# Substitutions at a nanobody interface with pseudoazurin

The target is pseudoazurin from Gammaproteobacteria: MFSKPLMLLLLTSLSSLAFAKEWQVQMLNYGAANEGGMIFQPAYIHADIGDTVTFIPTHSGHNAQSYVVPKEAKKWKTPLDKEYTLRLDQEGIHLYYCTPHLMMGMVGIIQVGEAKNLSVVQQKAPRLRSKMALKPARIDDLLAMIQAP

The starting binder is a 125-residue nanobody: QVQLVESGGGVVQPGRSLRLSCAASGSTSSIQLMGWYRQAPGKQRELVASIMVGSGTTNYADSVKGRFTISRDNSKNTMYLQMNSLKPEDTAVYYCYANRDYDDDSDDLDDLLYWGQGTQVTVSS

Predicted complex (target, then binder):
Amino acid sequence: MFSKPLMLLLLTSLSSLAFAKEWQVQMLNYGAANEGGMIFQPAYIHADIGDTVTFIPTHSGHNAQSYVVPKEAKKWKTPLDKEYTLRLDQEGIHLYYCTPHLMMGMVGIIQVGEAKNLSVVQQKAPRLRSKMALKPARIDDLLAMIQAP
Amino acid sequence: QVQLVESGGGVVQPGRSLRLSCAASGSTSSIQLMGWYRQAPGKQRELVASIMVGSGTTNYADSVKGRFTISRDNSKNTMYLQMNSLKPEDTAVYYCYANRDYDDDSDDLDDLLYWGQGTQVTVSS
């Protein structure tokens, strides 16, 4: 006759492993029928610190060049027609464009965590918008997607 | 600084052709893309055609595919738009534009984009 204290004890230890996400942005001469041409797809990303974004030259004639970056981040520019991976090490917003296609409205936003530099983005976005002779509403739509702190 | 000068606009009957030219001068060595956009009265601007300077890759609006041909003479820094089978809906002011590549990380966008003053194309019966 035995009591069994069983054992159940184990194991409440949970390992919380956080895996960095690898985002992909296609650079396109055209998208779905309603999107018009010269686009980043997706044009808005909400990522976390430690994630990466890979720009994919799905169609030719494209790169990505930062206009505004988070505080402490360096401005960046990808080579034309090359796959390029950007590491996201700083919280805040990247506002960027395709160098040859800014006039045609080819713009994007990467938000990393909280929008710590939102006021800088809001201050500088009108200048970028002024260079978008086609599709200027795209930057308005992107700015509306930013999740404020 | 880049200056762009368009020429070749005019008044033509439907079905005829025109050839637009855009001469680029100044600091042209960093131009990555040249192209044309157009605007008719009361309408939004639309892209017509573009050409990548390095690769020669072209892009056309659907409304002009098969009728318009963009080309560039690298030795003269001149871009052309051959417009065949013109229709009344092609009536617009046509602007040439250029994008430069620029390695400076300054916030000044004035050195990136250049436009001409435009040339009128009128297609009327």

The site combines a hydrophobic patch around target Pro100, Leu102 and Met103 with a basic flank of Lys75, Lys77, Lys124, Arg127 and Lys131. The nanobody's acidic CDR3 loop spans both, assisted by CDR1, CDR2 and the framework. Numbering is sequential along each chain, not by an antibody scheme, and residues belong to the binder unless assigned to the target.

All structures and binding effects are computed from models, not measured. Each mutant is built on the reference, the best design so far.

(1) Leu109His/Leu113Ile alters two CDR3 leucines: Leu109 lies against target Tyr67, Arg127, Leu128 and Lys131, and Leu113 against target Leu102, Met103 and Lys131. Computed binding goes down sharply. No reliable pose emerges, though polar histidine may suit a leucine's surroundings poorly.

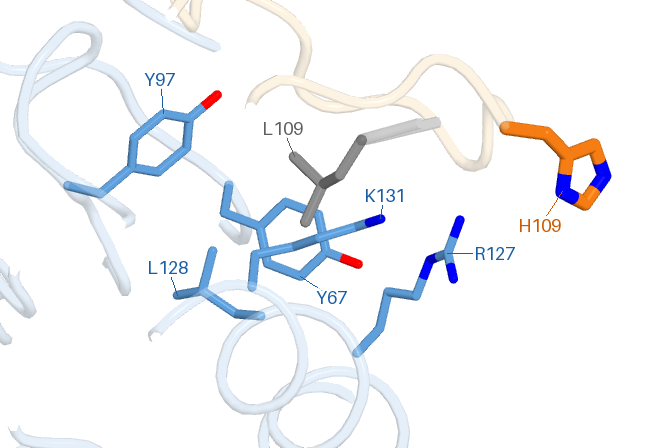
Leu109His overlaid on the reference pose, with the old side chain gray, the new orange, and target residues including Tyr67 and Leu128 blue. Only one of the repeated predictions is pictured each time, with dashes for its possible hydrogen bonds; the discussion ignores those that don't recur across predictions.

(2) In Thr57Leu/Asp103Tyr/Asp110Ile, the original threonine grazes target Ser60, while Asp103 pairs with target Lys77 and Asp110 with target Arg127 and Lys131. The combination is predicted to be severely damaging. Leu57 meets target Ser60 and Tyr103 hydrogen-bonds to target Lys75, apparently poor compensation for the lost salt bridges.

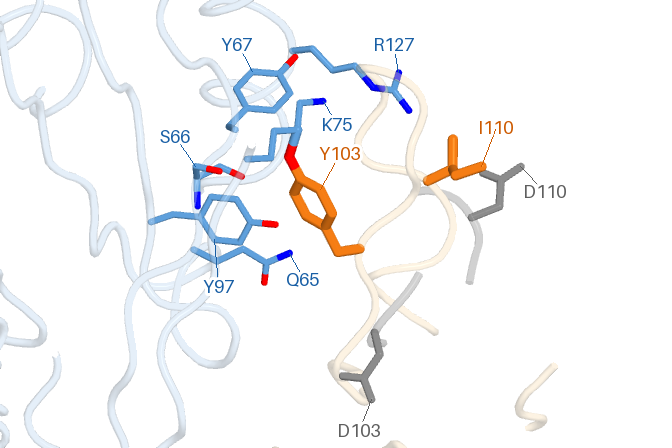
Asp103Tyr/Asp110Ile near target Gln65, Lys75 and Arg127, with the reference overlaid on the new pose.

(3) Tyr97Phe/Asp101Asn/Leu109Thr changes a tyrosine resting on target Met103 and Met104, an aspartate paired with target Lys77, and the leucine beside target Leu128. Computed binding falls steeply. The pose shifts, and although Phe97 retains both methionines, Thr109 disengages and the salt bridge disappears; either loss could contribute.

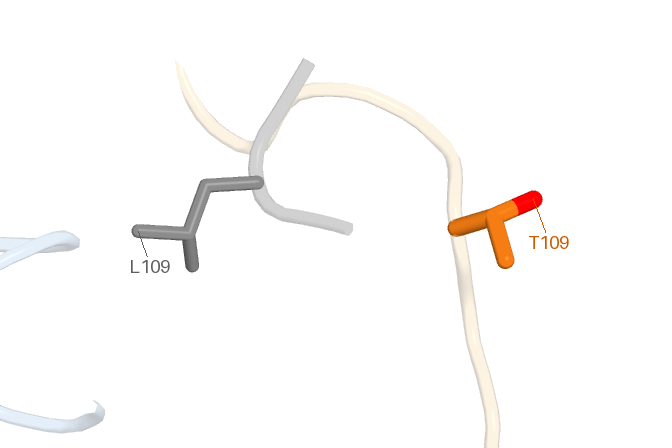
Leu109Thr, with the reference overlaid on the new pose.

(4) Tyr97Trp/Arg100Gly/Leu113Asp replaces two neighbours of target Met103 and an arginine that skims target Thr99. Heavy damage to binding is predicted. The model cannot place the mutant reliably; a carboxylate facing the hydrophobic patch is one plausible cause.

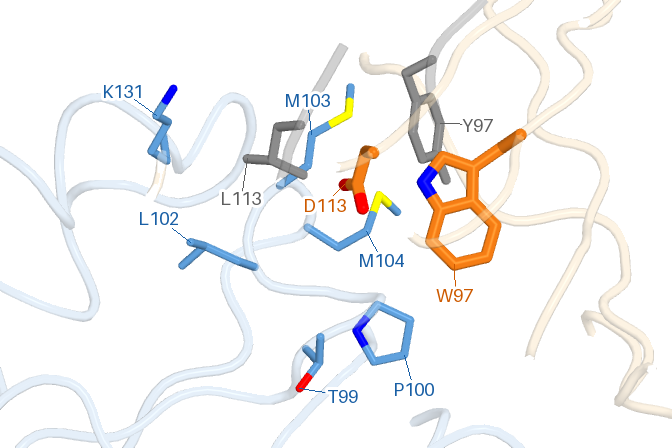
Tyr97Trp/Leu113Asp with target Leu102, Met103 and Met104.

(5) Tyr97Phe/Leu109Asp/Leu112Asn involves residues touching the target's Met103, Leu128 and Tyr97, respectively. Computed binding goes far down. In a shifted pose, both new polar residues make only glancing contact and Asp101 loses its salt bridge, suggesting that the leucines help seat the loop.

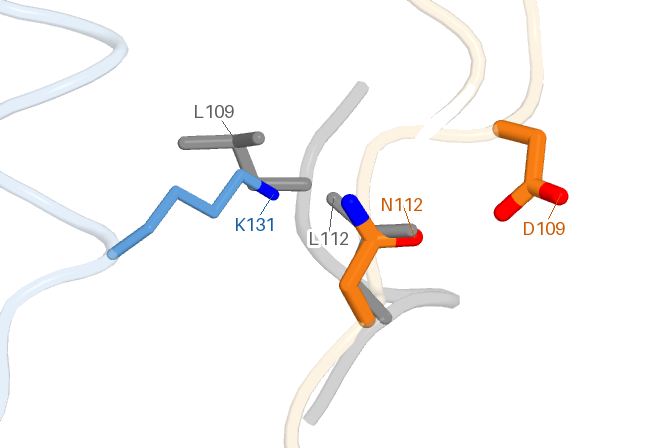
Leu109Asp/Leu112Asn near target Lys131, with the reference overlaid on the new pose.

(6) Asp105Glu/Asp107Ser/Leu109Val changes Asp105, against target Lys75; Asp107, paired with target Lys75 and Lys124; and the leucine beside target Leu128. These substitutions are predicted to be tolerated, without gain. Ser107 loses the salt bridges, but Val109 contacts target Tyr67, Tyr97, Leu102 and Lys131, probably preserving a hydrophobic anchor.

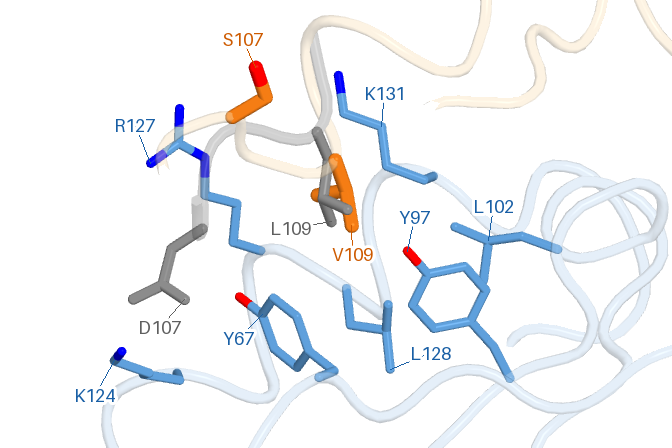
Asp107Ser/Leu109Val with target Tyr67, Lys124 and Lys131.

(7) Leu33Phe/Asp101His alters a CDR1 contact with target Pro100 and a salt bridge to target Lys77. Computed binding drops greatly. Without a dependable pose, crowding by phenylalanine and loss of the negative charge remain conjectures.

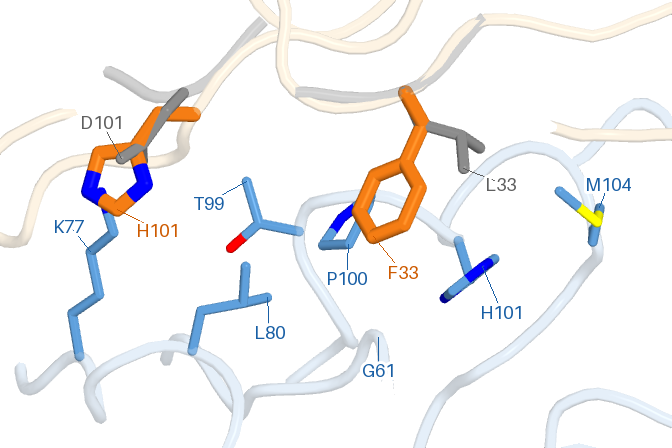
Leu33Phe/Asp101His overlaid on the reference pose, near target Lys77 and Pro100.

(8) Thr57Ile/Tyr102Leu/Ser106Gly replaces the threonine near target Ser60, a tyrosine whose backbone bonds to target Lys77, and a serine without a stable partner. Computed binding stays about level. Gly106 brushes the target, while positions 102 and 103 lose their bonds to target Lys77, which thus seem dispensable here.

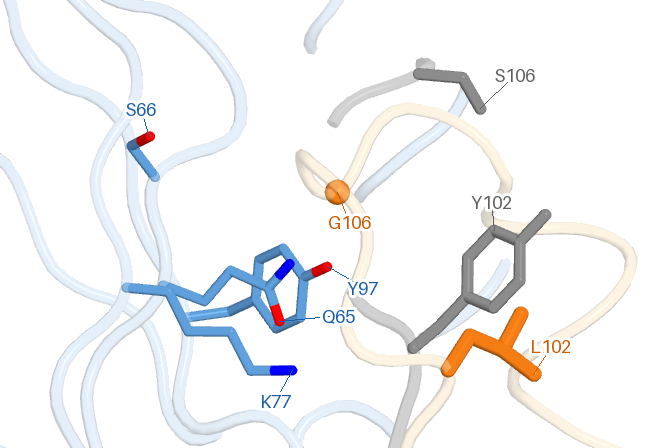
Tyr102Leu/Ser106Gly with target Gln65, Lys77 and Tyr97.

(9) Leu33Asn/Asp110Tyr exchanges the leucine on target Pro100 and the aspartate bridging target Arg127 and Lys131. The pair is predicted to be strongly damaging. No trustworthy pose results; lost nonpolar contact, lost charge pairing or both may be responsible.

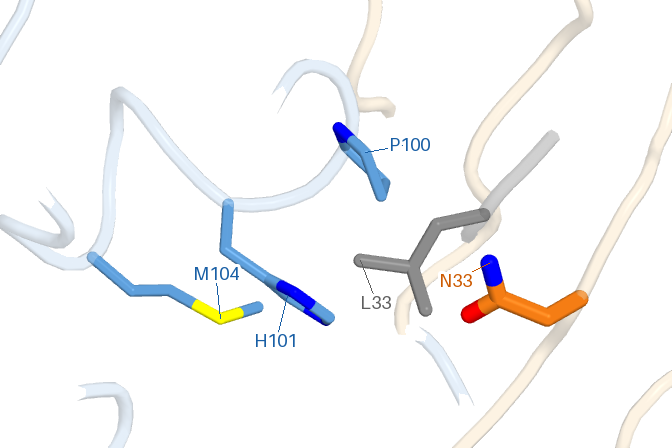
Leu33Asn with target Pro100, His101 and Met104.

(10) Thr57Asn/Tyr102Ile/Asp104Pro revisits the light contact with target Ser60 and the backbone bond to target Lys77, and replaces an unengaged aspartate. Computed binding goes up, making this mutant the reference. Asn57 hydrogen-bonds to target Ser60, the Ile102 backbone adds a bond to target Gln65, and Pro104 leans on target Lys77. Together these apparently outweigh the loss of Asp103's salt bridge.

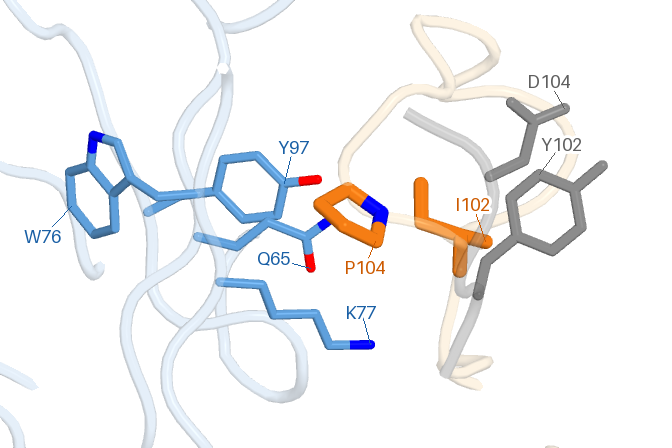
Tyr102Ile/Asp104Pro with target Gln65, Trp76 and Lys77.

(11) In Asn99Val/Asp103Pro/Leu113Phe, the outgoing asparagine bonds to the backbone of target Thr99, the aspartate grazes target Gln65, and the leucine covers target Leu102, Met103 and Lys131. Little change in binding is predicted. Phe113 keeps those partners, and a backbone bond from Pro103 to target Gln65 may offset the bond that Val99 loses.

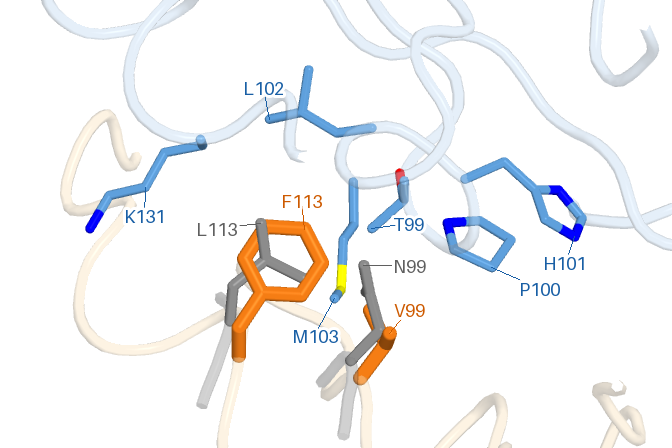
Asn99Val/Leu113Phe with target Pro100, Met103 and Lys131.

(12) Asn99Ser/Pro104Asp/Leu113Met changes residues touching target Thr99, Lys77 and Met103, respectively. The set is predicted to be tolerated, and the reference stands. Ser99 bonds to the backbone of target Pro100 instead, and the other two retain their partners, which probably explains the similar result.

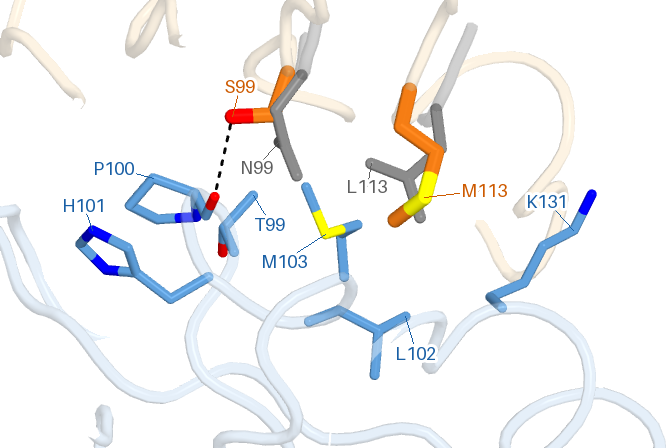
Asn99Ser/Leu113Met with target Thr99, Pro100 and Met103.

(13) Asp103Ser/Pro104Trp/Leu112Phe alters the aspartate near target Gln65, the proline on target Lys77, and the leucine on target Tyr97 and Leu102. Computed binding goes down. Ser103 gains a backbone bond to target Gln65 and both aromatics add contacts, while Met52 leaves target Pro100. These changes do not clearly explain the decline.

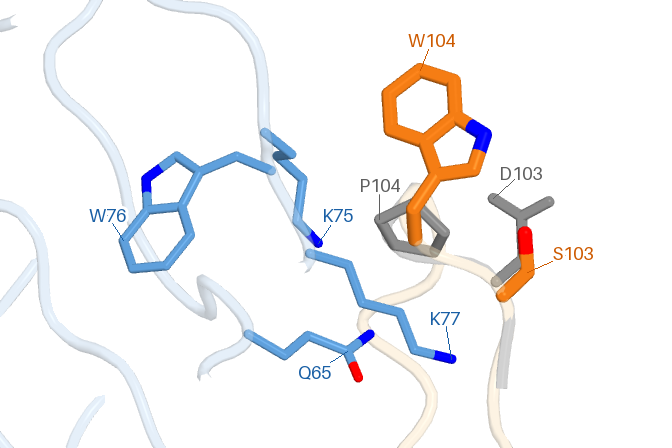
Asp103Ser/Pro104Trp with target Gln65, Lys75 and Lys77.

(14) Ile102Gln/Asp103Ser/Leu112Lys replaces the isoleucine backbone-bonded to target Gln65 and Lys77, its lightly engaged neighbour, and the leucine on target Tyr97 and Leu102. A large loss of computed binding follows. Gln102 loses the bond to target Gln65, and Lys112 trades packing for a hydrogen bond to target Tyr97. Positive charge may also be unwelcome near the basic flank.

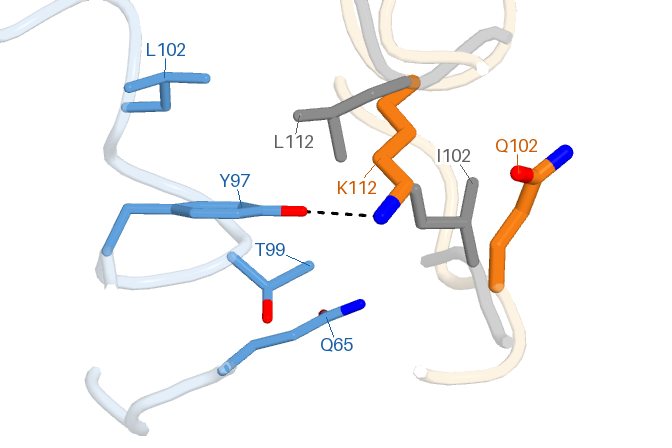
Ile102Gln/Leu112Lys with target Gln65, Tyr97 and Leu102.

(15) Gln32Leu/Asn99Val changes a CDR1 glutamine skimming target Thr99 and Pro100, and the asparagine bonded to that threonine's backbone. The pair is predicted to be advantageous and is carried forward. Leu32 settles against target Thr99 while Val99 stays on target Pro100, suggesting that nonpolar cover suits this loop. Val99 also appeared in the neutral mutant 11, but neither substitution is tested alone.

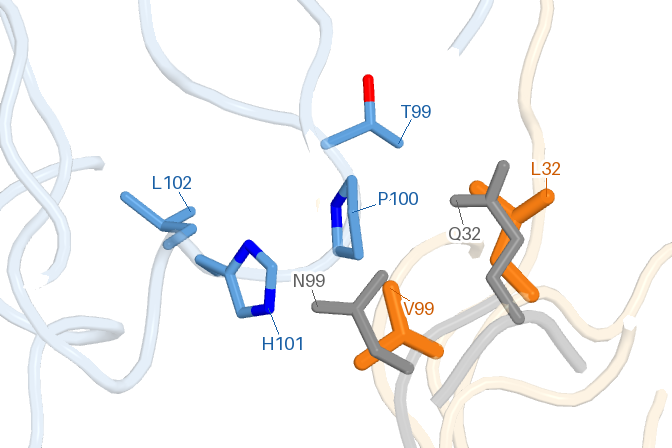
Gln32Leu/Asn99Val with target Thr99 and Pro100.

(16) Asn59Gln/Ile102Phe/Asp110Thr involves a CDR2 contact with target Met38, the backbone bonds to target Gln65 and Lys77, and the salt bridges to target Arg127 and Lys131. This mutant is predicted to be damaging. Gln59 additionally reaches target Asn29 and Phe102 keeps its bonds, but Thr110 only hydrogen-bonds to target Arg127, making lost charge pairing a likely cause.

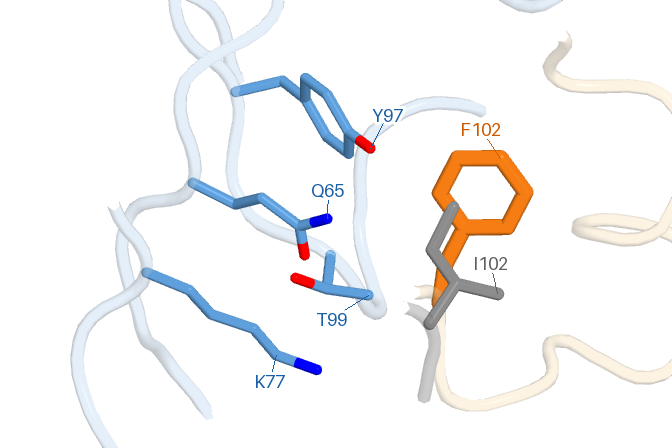
Ile102Phe with target Gln65, Lys77 and Tyr97.

(17) Leu32Tyr/Asp105Tyr/Asp107Trp replaces the leucine on target Thr99, an aspartate grazing target Lys75, and another paired with target Lys75 and Lys124. Computed binding goes down steeply. The aromatics lie against the same partners, with Tyr32 also reaching target Pro100, but such packing may not replace two negative charges beside lysines.

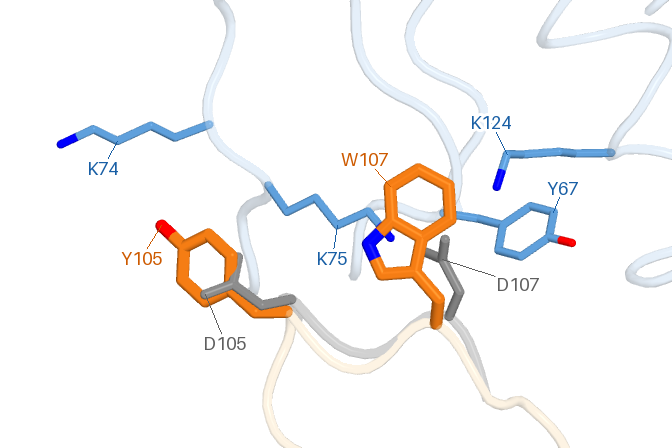
Asp105Tyr/Asp107Trp with target Tyr67, Lys75 and Lys124.

(18) Asp103Pro/Pro104Ala/Leu113Phe changes the aspartate near target Gln65, the proline along target Lys75, Trp76 and Lys77, and the leucine on target Met103 and Lys131. Computed binding goes up, and the mutant becomes the reference. Ala104 touches target Trp76, Phe113 keeps the leucine's partners, and the backbones of Pro103 and Ser106 bond to target Gln65 and Lys75, respectively. Moving the proline may favor this loop shape, although individual contributions are unresolved.

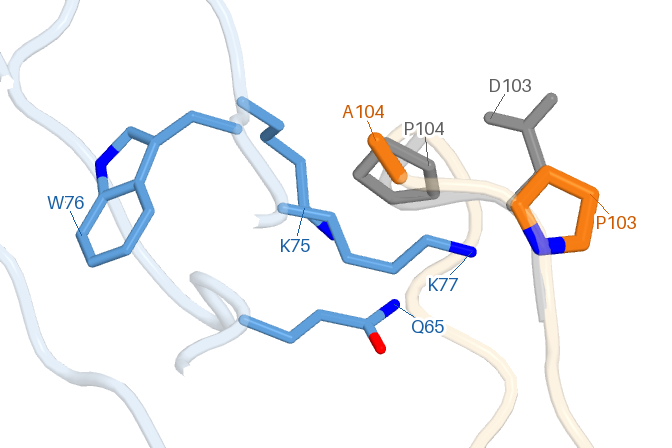
Asp103Pro/Pro104Ala with target Gln65, Lys75 and Trp76.

Mutant 18 is the best design overall, with a confidently modelled interface and computed binding far above that of the starting nanobody. It carries Gln32Leu/Thr57Asn/Asn99Val/Tyr102Ile/Asp103Pro/Asp104Ala/Leu113Phe.

Its sequence is: QVQLVESGGGVVQPGRSLRLSCAASGSTSSILLMGWYRQAPGKQRELVASIMVGSGNTNYADSVKGRFTISRDNSKNTMYLQMNSLKPEDTAVYYCYAVRDIPADSDDLDDLFYWGQGTQVTVSS

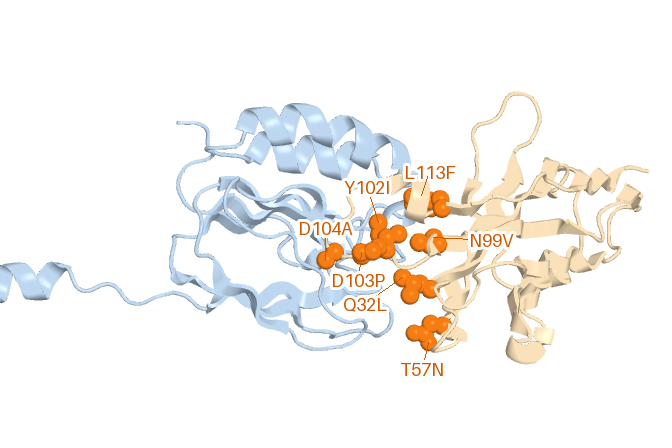
The final complex, with the target pale blue, the binder pale orange, and side chains that differ from the start as orange spheres.

Against this target, the predictions favor hydrophobic anchors bordered by acidic residues, although each preference is inferred from combined substitutions. Leu32, Leu33 and Val99 cover the target's Thr99–Pro100 segment. Position 109 suits leucine or valine against target Tyr67, position 112 suits leucine against target Tyr97, and position 113 accepts leucine, methionine or phenylalanine against target Met103. Aspartate is favored at 101, facing target Lys77, and at 110, facing target Arg127 and Lys131, whereas the charges at 103 and 104 are expendable. Asn57 and the backbones of Ile102, Pro103 and Ser106 supply hydrogen bonds.

The predictions disfavor combinations that put polar or charged side chains at 109, 112 or 113, replace Leu33, Asp101 or Asp110, or introduce bulky aromatics along the CDR3 stretch facing target Lys75.